Engineer: The target is tRNA pseudouridine synthase C from Gammaproteobacteria: MHDRHLIHSLLAQLQAALQQAQLWQSSPPSAEALASRQPFACDTLRFEQWVQFLYLPRLQQLMEAGQALPTKVAVAPMAEESWRGRSGLDGVVDLLAQLDRALSQPEGASGD

The starting minibinder is: QSEKKAREAYEKAVKEVKKDEFLSDSSKKYIEKLLFRRAKSMTEEELFKKVKEFMTAMKVFEELTNALQ

Analyst: Every structure and binding effect discussed here is computed, not measured.

Engineer: The first round changes binder serine 26 to threonine in helix 2 and threonine 65 to proline in helix 3. The start has no reliable docked position, so their contacts are unknown. Is this a predicted improvement?

Analyst: No, it is neither better nor worse. The binder still has no clear placement, and the start remains our reference, the design to beat.

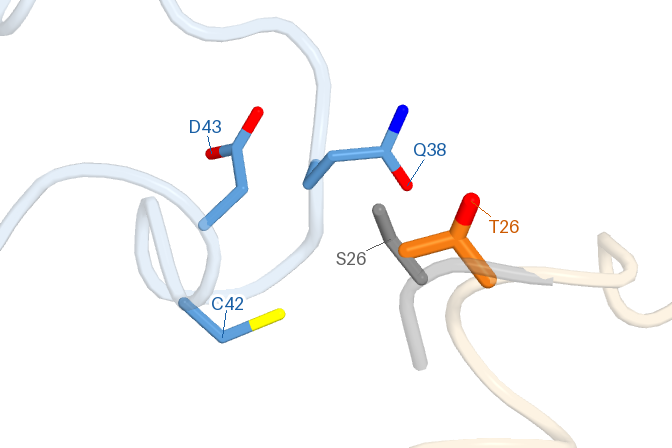
Binder serine 26 to threonine, with the old side chain gray, the new one orange, and target Gln38, Cys42 and Asp43 blue. Throughout, dashed lines are the polar contacts of just the one model drawn; the text follows the consensus of the predictions, so the two can differ.

Engineer: Is binder phenylalanine 61 to asparagine, in helix 3 and also without known contacts, predicted to be better, worse or the same?

Analyst: Far better, and it becomes the reference. Asn61 rests against target Pro39 and Phe40, hydrogen bonding to the Phe40 backbone and to Trp50. Its amide probably fixes the binder's position through directional bonds that a phenyl ring cannot make.

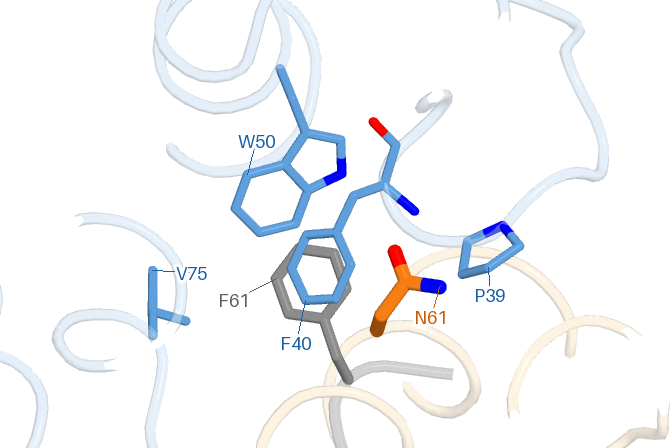
Binder phenylalanine 61 to asparagine, with target Pro39, Phe40 and Trp50.

Engineer: In helix 3, binder Phe54 contacts target Met78 and Glu81. Does phenylalanine 54 to leucine tighten predicted binding?

Analyst: No, modelled binding is weaker. Leucine keeps both partners, but the binder shifts and its Lys50 loses a salt bridge to target Glu80. The broader ring may seat the helix better.

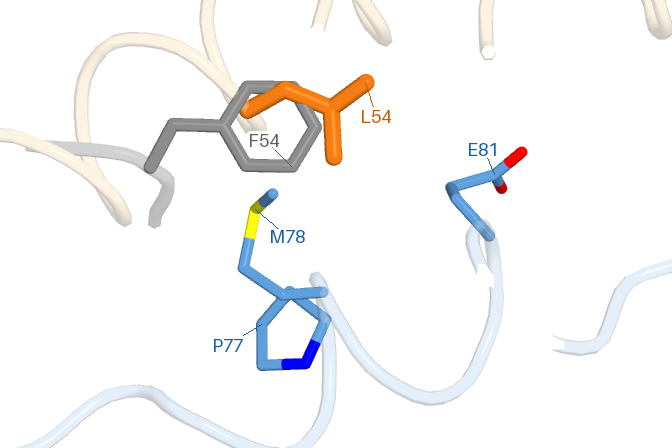
Binder phenylalanine 54 to leucine, with target Pro77, Met78 and Glu81.

Engineer: Binder Thr56, in helix 3, meets target Lys72, Val73 and Ala74. Does threonine 56 to tryptophan, with phenylalanine 54 to asparagine, weaken predicted binding?

Analyst: Yes, greatly. The binder shifts, Trp56 finds no lasting partner, and Asn54 only grazes target Glu81. Losing hydrophobic cover over target Met78 may matter, though either mutation could be responsible.

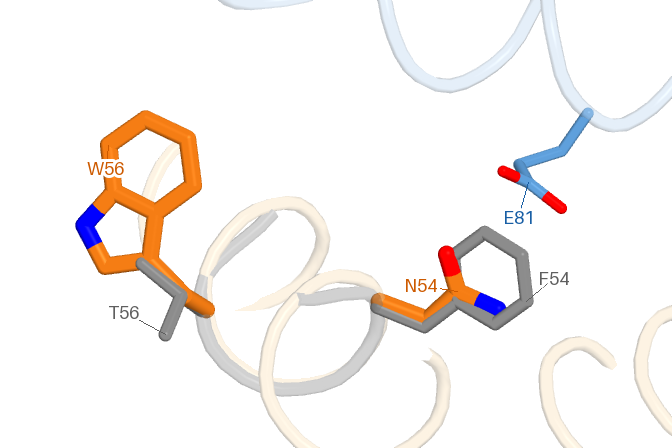
Binder threonine 56 to tryptophan and phenylalanine 54 to asparagine, with target Glu81 and the old binder overlaid on the new pose.

Engineer: From helix 2, binder Tyr30 reaches target Pro39, Cys42 and Met78. Is tyrosine 30 to leucine a predicted improvement?

Analyst: No, a regression. Leucine retains target Pro39 and Cys42 but misses Met78, suggesting that the ring's reach helps span the target's loop and helix.

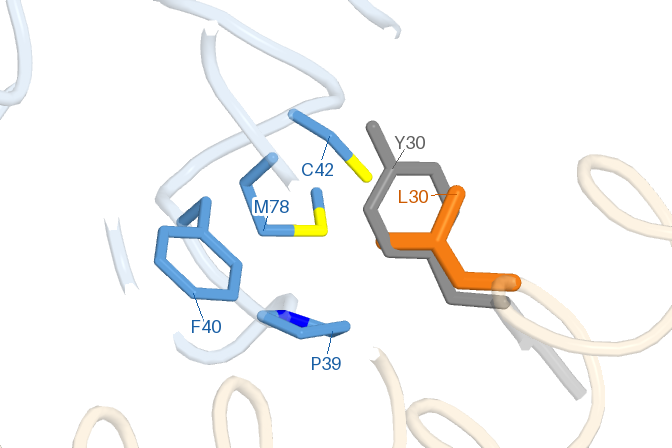
Binder tyrosine 30 to leucine, with target Pro39, Cys42 and Met78.

Engineer: In helix 3, binder Ala57 touches target Phe40 and Met78, and binder Val60 touches target Pro70 and Val73. How does alanine 57 to valine, with valine 60 to glutamate, compare with the reference?

Analyst: It is predicted to be worse. In a shifted pose, Val57 meets target Phe40 and Pro77, while Glu60 only brushes target Lys72 and Ala74. Crowding at 57 or a charge facing nonpolar surface could explain it.

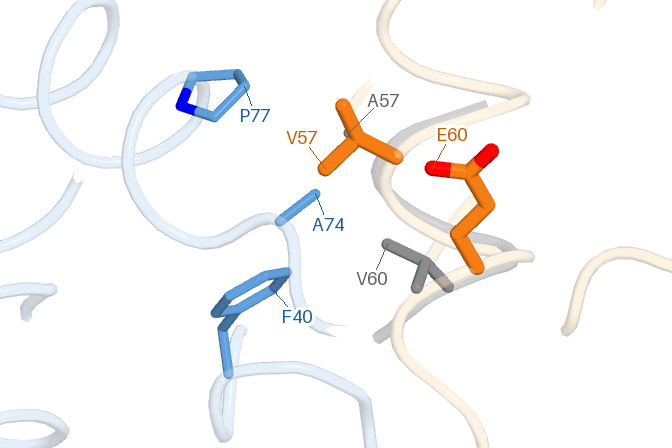
Binder alanine 57 to valine and valine 60 to glutamate, with target Phe40, Ala74 and Pro77 and the old binder overlaid on the new pose.

Engineer: Binder Arg37, in helix 2, hardly reaches target Glu81. Does arginine 37 to lysine, with alanine 57 to glutamate, give tighter binding?

Analyst: No, predicted binding is weaker. Lys37 has no consistent contact, and Glu57 meets target Pro77 and Met78 but leaves Phe40 as the binder moves. A carboxylate probably suits this hydrophobic spot poorly, although its effect is not isolated.

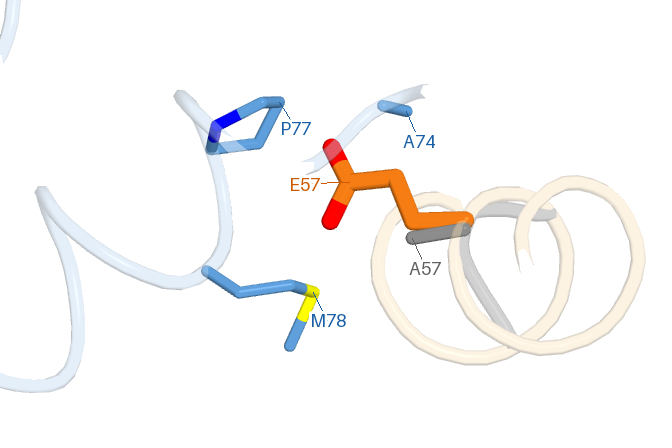
Binder alanine 57 to glutamate, with target Ala74, Pro77 and Met78 and the old binder overlaid on the new pose.

Engineer: Binder Leu68, near the end of helix 3, lies against target Arg58. Does leucine 68 to asparagine, with valine 60 to phenylalanine beside target Pro70 and Val73, weaken binding?

Analyst: No, predicted binding is stronger, and both mutations enter the reference. Phe60 keeps those partners and adds target Trp50, Tyr55 and Val75, while Asn68 only skims target Arg58. The ring plausibly fills a hydrophobic hollow, but the gain belongs to the pair.

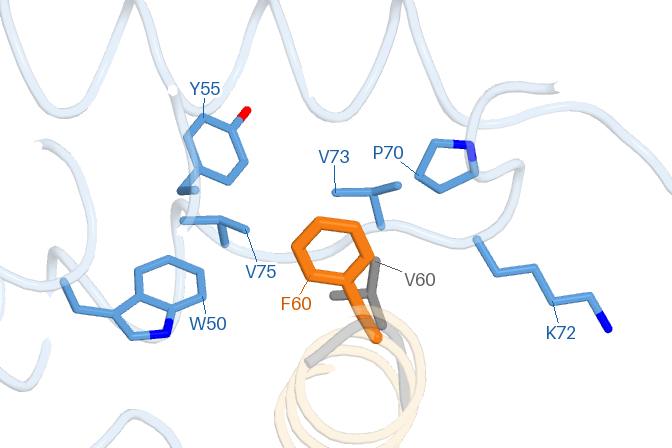
Binder valine 60 to phenylalanine, with target Trp50, Tyr55, Pro70, Val73 and Val75.

Engineer: Within that same hollow, is binder phenylalanine 60 to tryptophan a predicted improvement?

Analyst: No, it is about level, so Phe60 stays. Tryptophan trades target Trp50 for Leu59 and keeps the other partners. Either aromatic side chain seems to fill the space adequately.

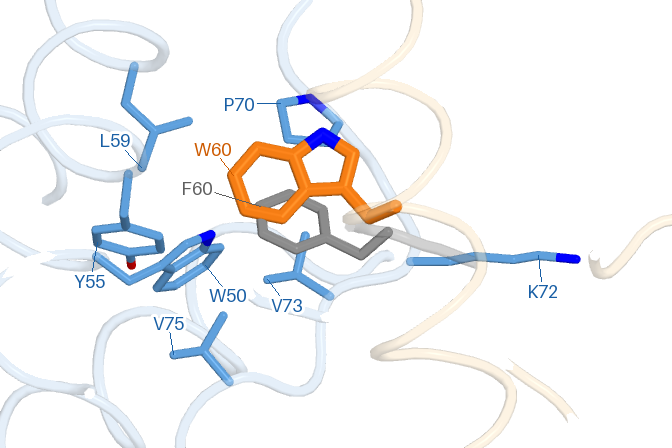
Binder phenylalanine 60 to tryptophan, with target Trp50, Tyr55, Leu59 and Pro70.

Engineer: Binder Tyr30 still touches target Pro39, Cys42 and Met78, and binder Ala57 now touches target Phe40, Ala74 and Met78. Is tyrosine 30 to tryptophan, with alanine 57 to isoleucine, predicted to be better, worse or the same?

Analyst: Far worse. The binder no longer docks reliably, so there are no contacts to interpret. Extra bulk at either position may prevent a close approach.

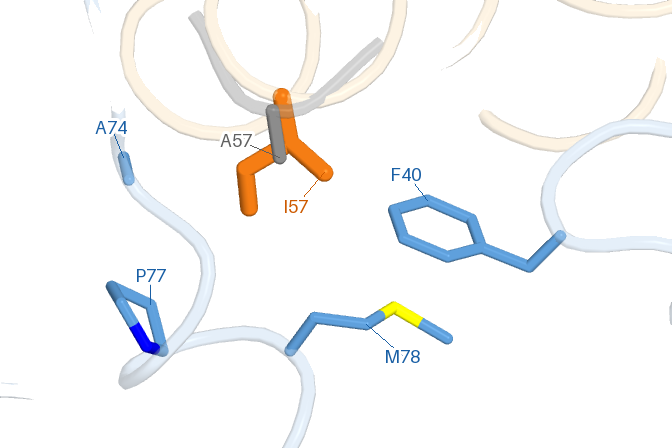
Binder alanine 57 to isoleucine, with target Phe40, Ala74, Pro77 and Met78.

Engineer: Binder Ser26 lightly brushes target Arg37, Gln38 and Pro39, while binder Phe60 occupies its hollow. Does serine 26 to valine, with phenylalanine 60 to valine, tighten binding?

Analyst: No, it is expected to be weaker. Val26 settles against target Gln38 and Pro39, but Val60 retains only target Pro70. Emptying the hollow probably outweighs any benefit at the loop.

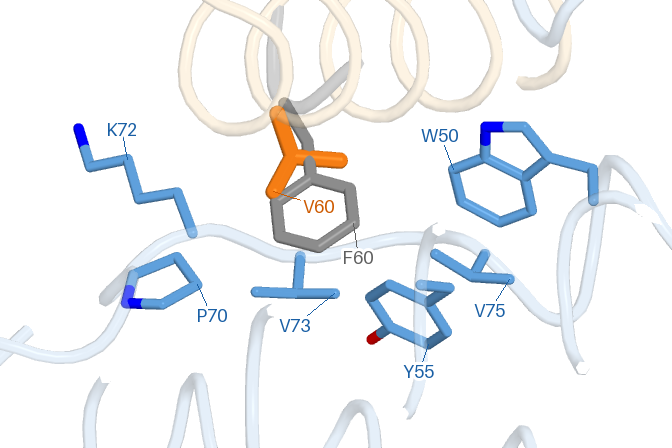
Binder phenylalanine 60 to valine, with target Trp50, Tyr55, Pro70 and Val73.

Engineer: In helix 3, binder Thr56 contacts target Lys72, Val73 and Ala74, and binder Leu64 contacts target Trp50 and Arg58. Does threonine 56 to alanine, with leucine 64 to tryptophan, make a weaker binder?

Analyst: No, a stronger one is predicted, and both mutations carry forward. Trp64 spreads across target Tyr55, Arg58, Leu59, Leu62 and Pro70, and its backbone hydrogen bonds to Arg58. Ala56 scarcely reaches target Ala74. The broad indole likely buries more nonpolar surface, though alanine may contribute too.

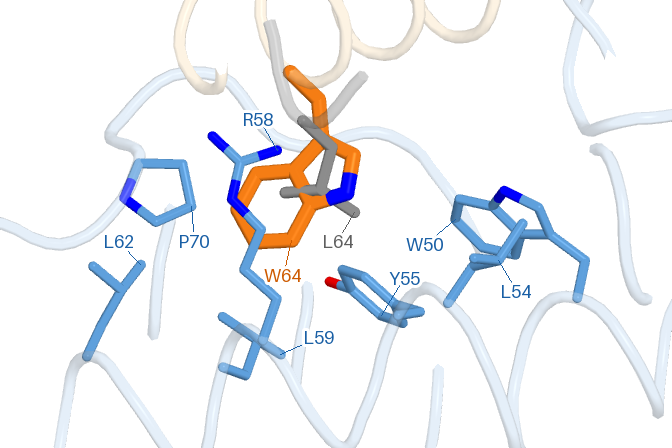
Binder leucine 64 to tryptophan, with target Tyr55, Arg58, Leu59, Leu62 and Pro70.

Engineer: Also in helix 3, binder Lys50 pairs with target Glu80, and binder Met58 touches target Pro39, Phe40 and Met78. Is lysine 50 to arginine, with methionine 58 to phenylalanine, a predicted improvement?

Analyst: No, a regression. Arg50 forms salt bridges with target Glu80 and Glu81 and a hydrogen bond to the Pro77 backbone, but approaches the target's positive Arg84. Phe58 keeps methionine's partners, while binder Tyr30 loses target Pro39 and Met78. Charge repulsion or crowding by the rigid ring could be the cost.

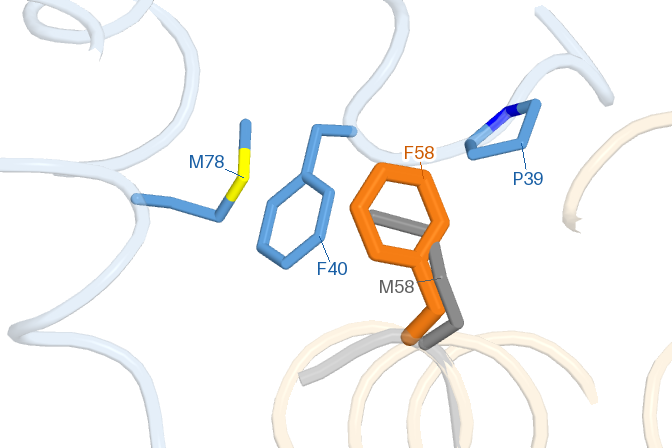
Binder methionine 58 to phenylalanine, with target Pro39, Phe40 and Met78.

Engineer: Binder Thr65 makes only glancing contact with target Arg58. Is threonine 65 to asparagine predicted to be better, worse or the same?

Analyst: About the same, so the reference stands. Asn65 just brushes target Gln38, and binder Trp64 loses target Leu62. Position 65 appears peripheral.

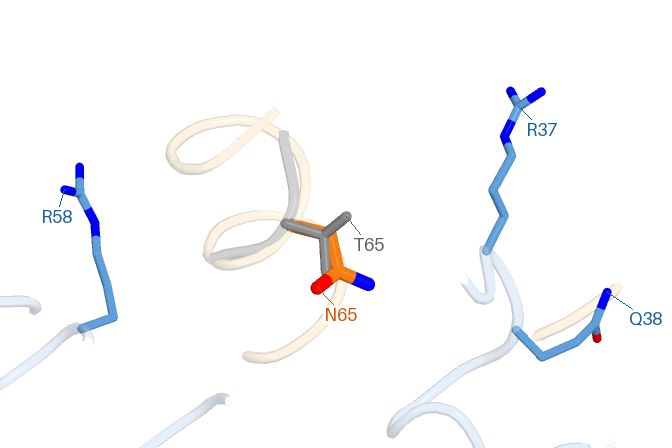
Binder threonine 65 to asparagine, with target Arg37, Gln38 and Arg58.

Engineer: Binder Ala57 sits against target Phe40 and Met78, and binder Ala67, late in helix 3, grazes target Arg58. Does alanine 57 to valine, with alanine 67 to glycine, tighten binding?

Analyst: No, computed binding is weaker. Val57 adds target Ala74 and Pro77, and Gly67 stays marginal, but binder Lys50 loses its salt bridge and binder Phe54 leaves target Met78. Valine may wedge the surfaces apart, or glycine may loosen the helix.

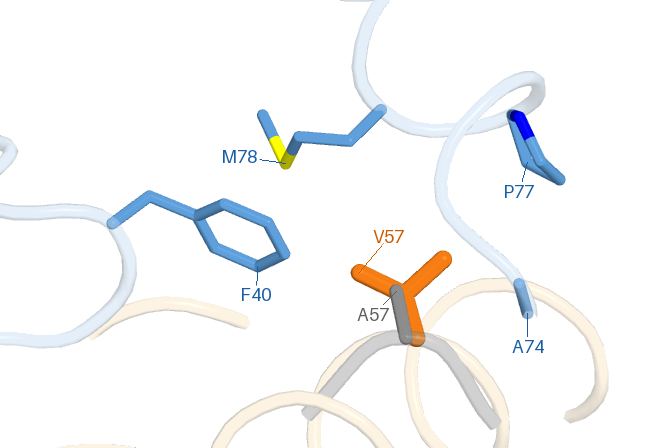
Binder alanine 57 to valine, with target Phe40, Ala74, Pro77 and Met78.

Engineer: Binder Phe60 now touches target Tyr55, Pro70, Val73 and Val75, and binder Trp64 covers the adjoining patch around target Leu59. Does phenylalanine 60 to valine, with tryptophan 64 to leucine, weaken predicted binding?

Analyst: Yes, by a wide margin. Val60 keeps only target Val73, and Leu64 only target Tyr55 and Arg58, without the backbone hydrogen bond. Together, the smaller side chains probably leave much of this hydrophobic surface uncovered.

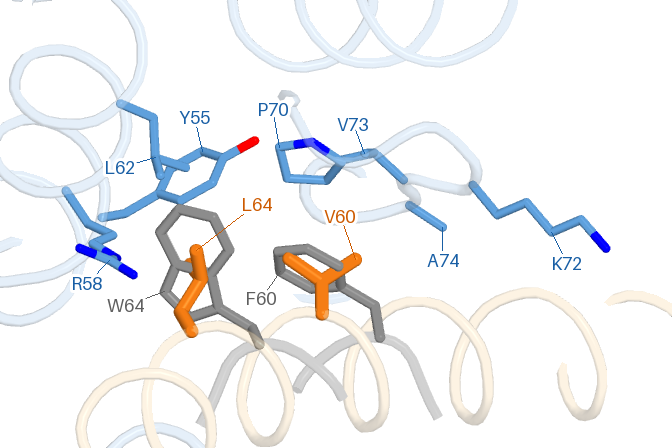
Binder tryptophan 64 to leucine and phenylalanine 60 to valine, with target Tyr55, Arg58, Pro70 and Val73.

Engineer: Binder Leu34, in helix 2, touches target Met78, and binder Asn61 holds target Pro39 and Phe40. Is leucine 34 to arginine, with asparagine 61 to phenylalanine, a predicted improvement?

Analyst: No, a regression. Arg34 exchanges target Met78 for a salt bridge with Glu81. Phe61 lies against target Gln38, Pro39 and Phe40 but lacks the hydrogen bond to the Phe40 backbone. That loss fits the earlier round at 61, though arginine may also hurt.

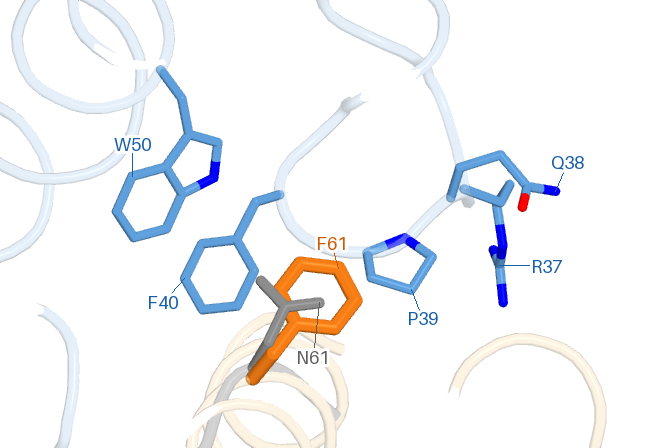
Binder asparagine 61 to phenylalanine, with target Gln38, Pro39, Phe40 and Trp50.

Engineer: Which design is best overall?

Analyst: The current reference, predicted to bind far better than the start, with a confidently modelled interface. It carries Ala56, Phe60, Asn61, Trp64 and Asn68: QSEKKAREAYEKAVKEVKKDEFLSDSSKKYIEKLLFRRAKSMTEEELFKKVKEFMAAMKFNEEWTNANQ

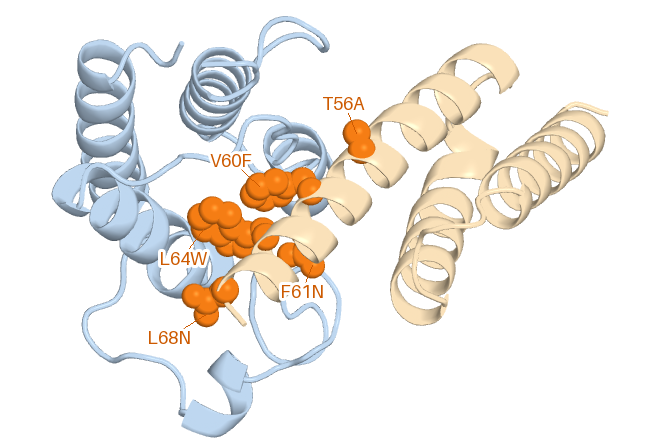
The final complex, with the target pale blue, the binder pale orange, and side chains that differ from the start as orange spheres.

Engineer: What does this target want from a binder?

Analyst: The predictions favor an interface carried mainly by helix 3. Asparagine at binder position 61, bonding to the target's Phe40 backbone, has the clearest individual support. Large aromatics suit the surface around target Tyr55 and Pro70: phenylalanine or tryptophan at 60 and tryptophan at 64, although those gains come from paired mutations. Around target Met78, they favor keeping the binder's aromatic Tyr30 and Phe54 and small Ala57, with less direct support for Leu34, Met58 and the Lys50 salt bridge to target Glu80.

They disfavor shrinking those aromatics, and every variant with a larger residue at 57 or a charge at 60 fares worse, always alongside another mutation. Added contacts or salt bridges do not appear to pay when the existing hydrophobic packing is disturbed.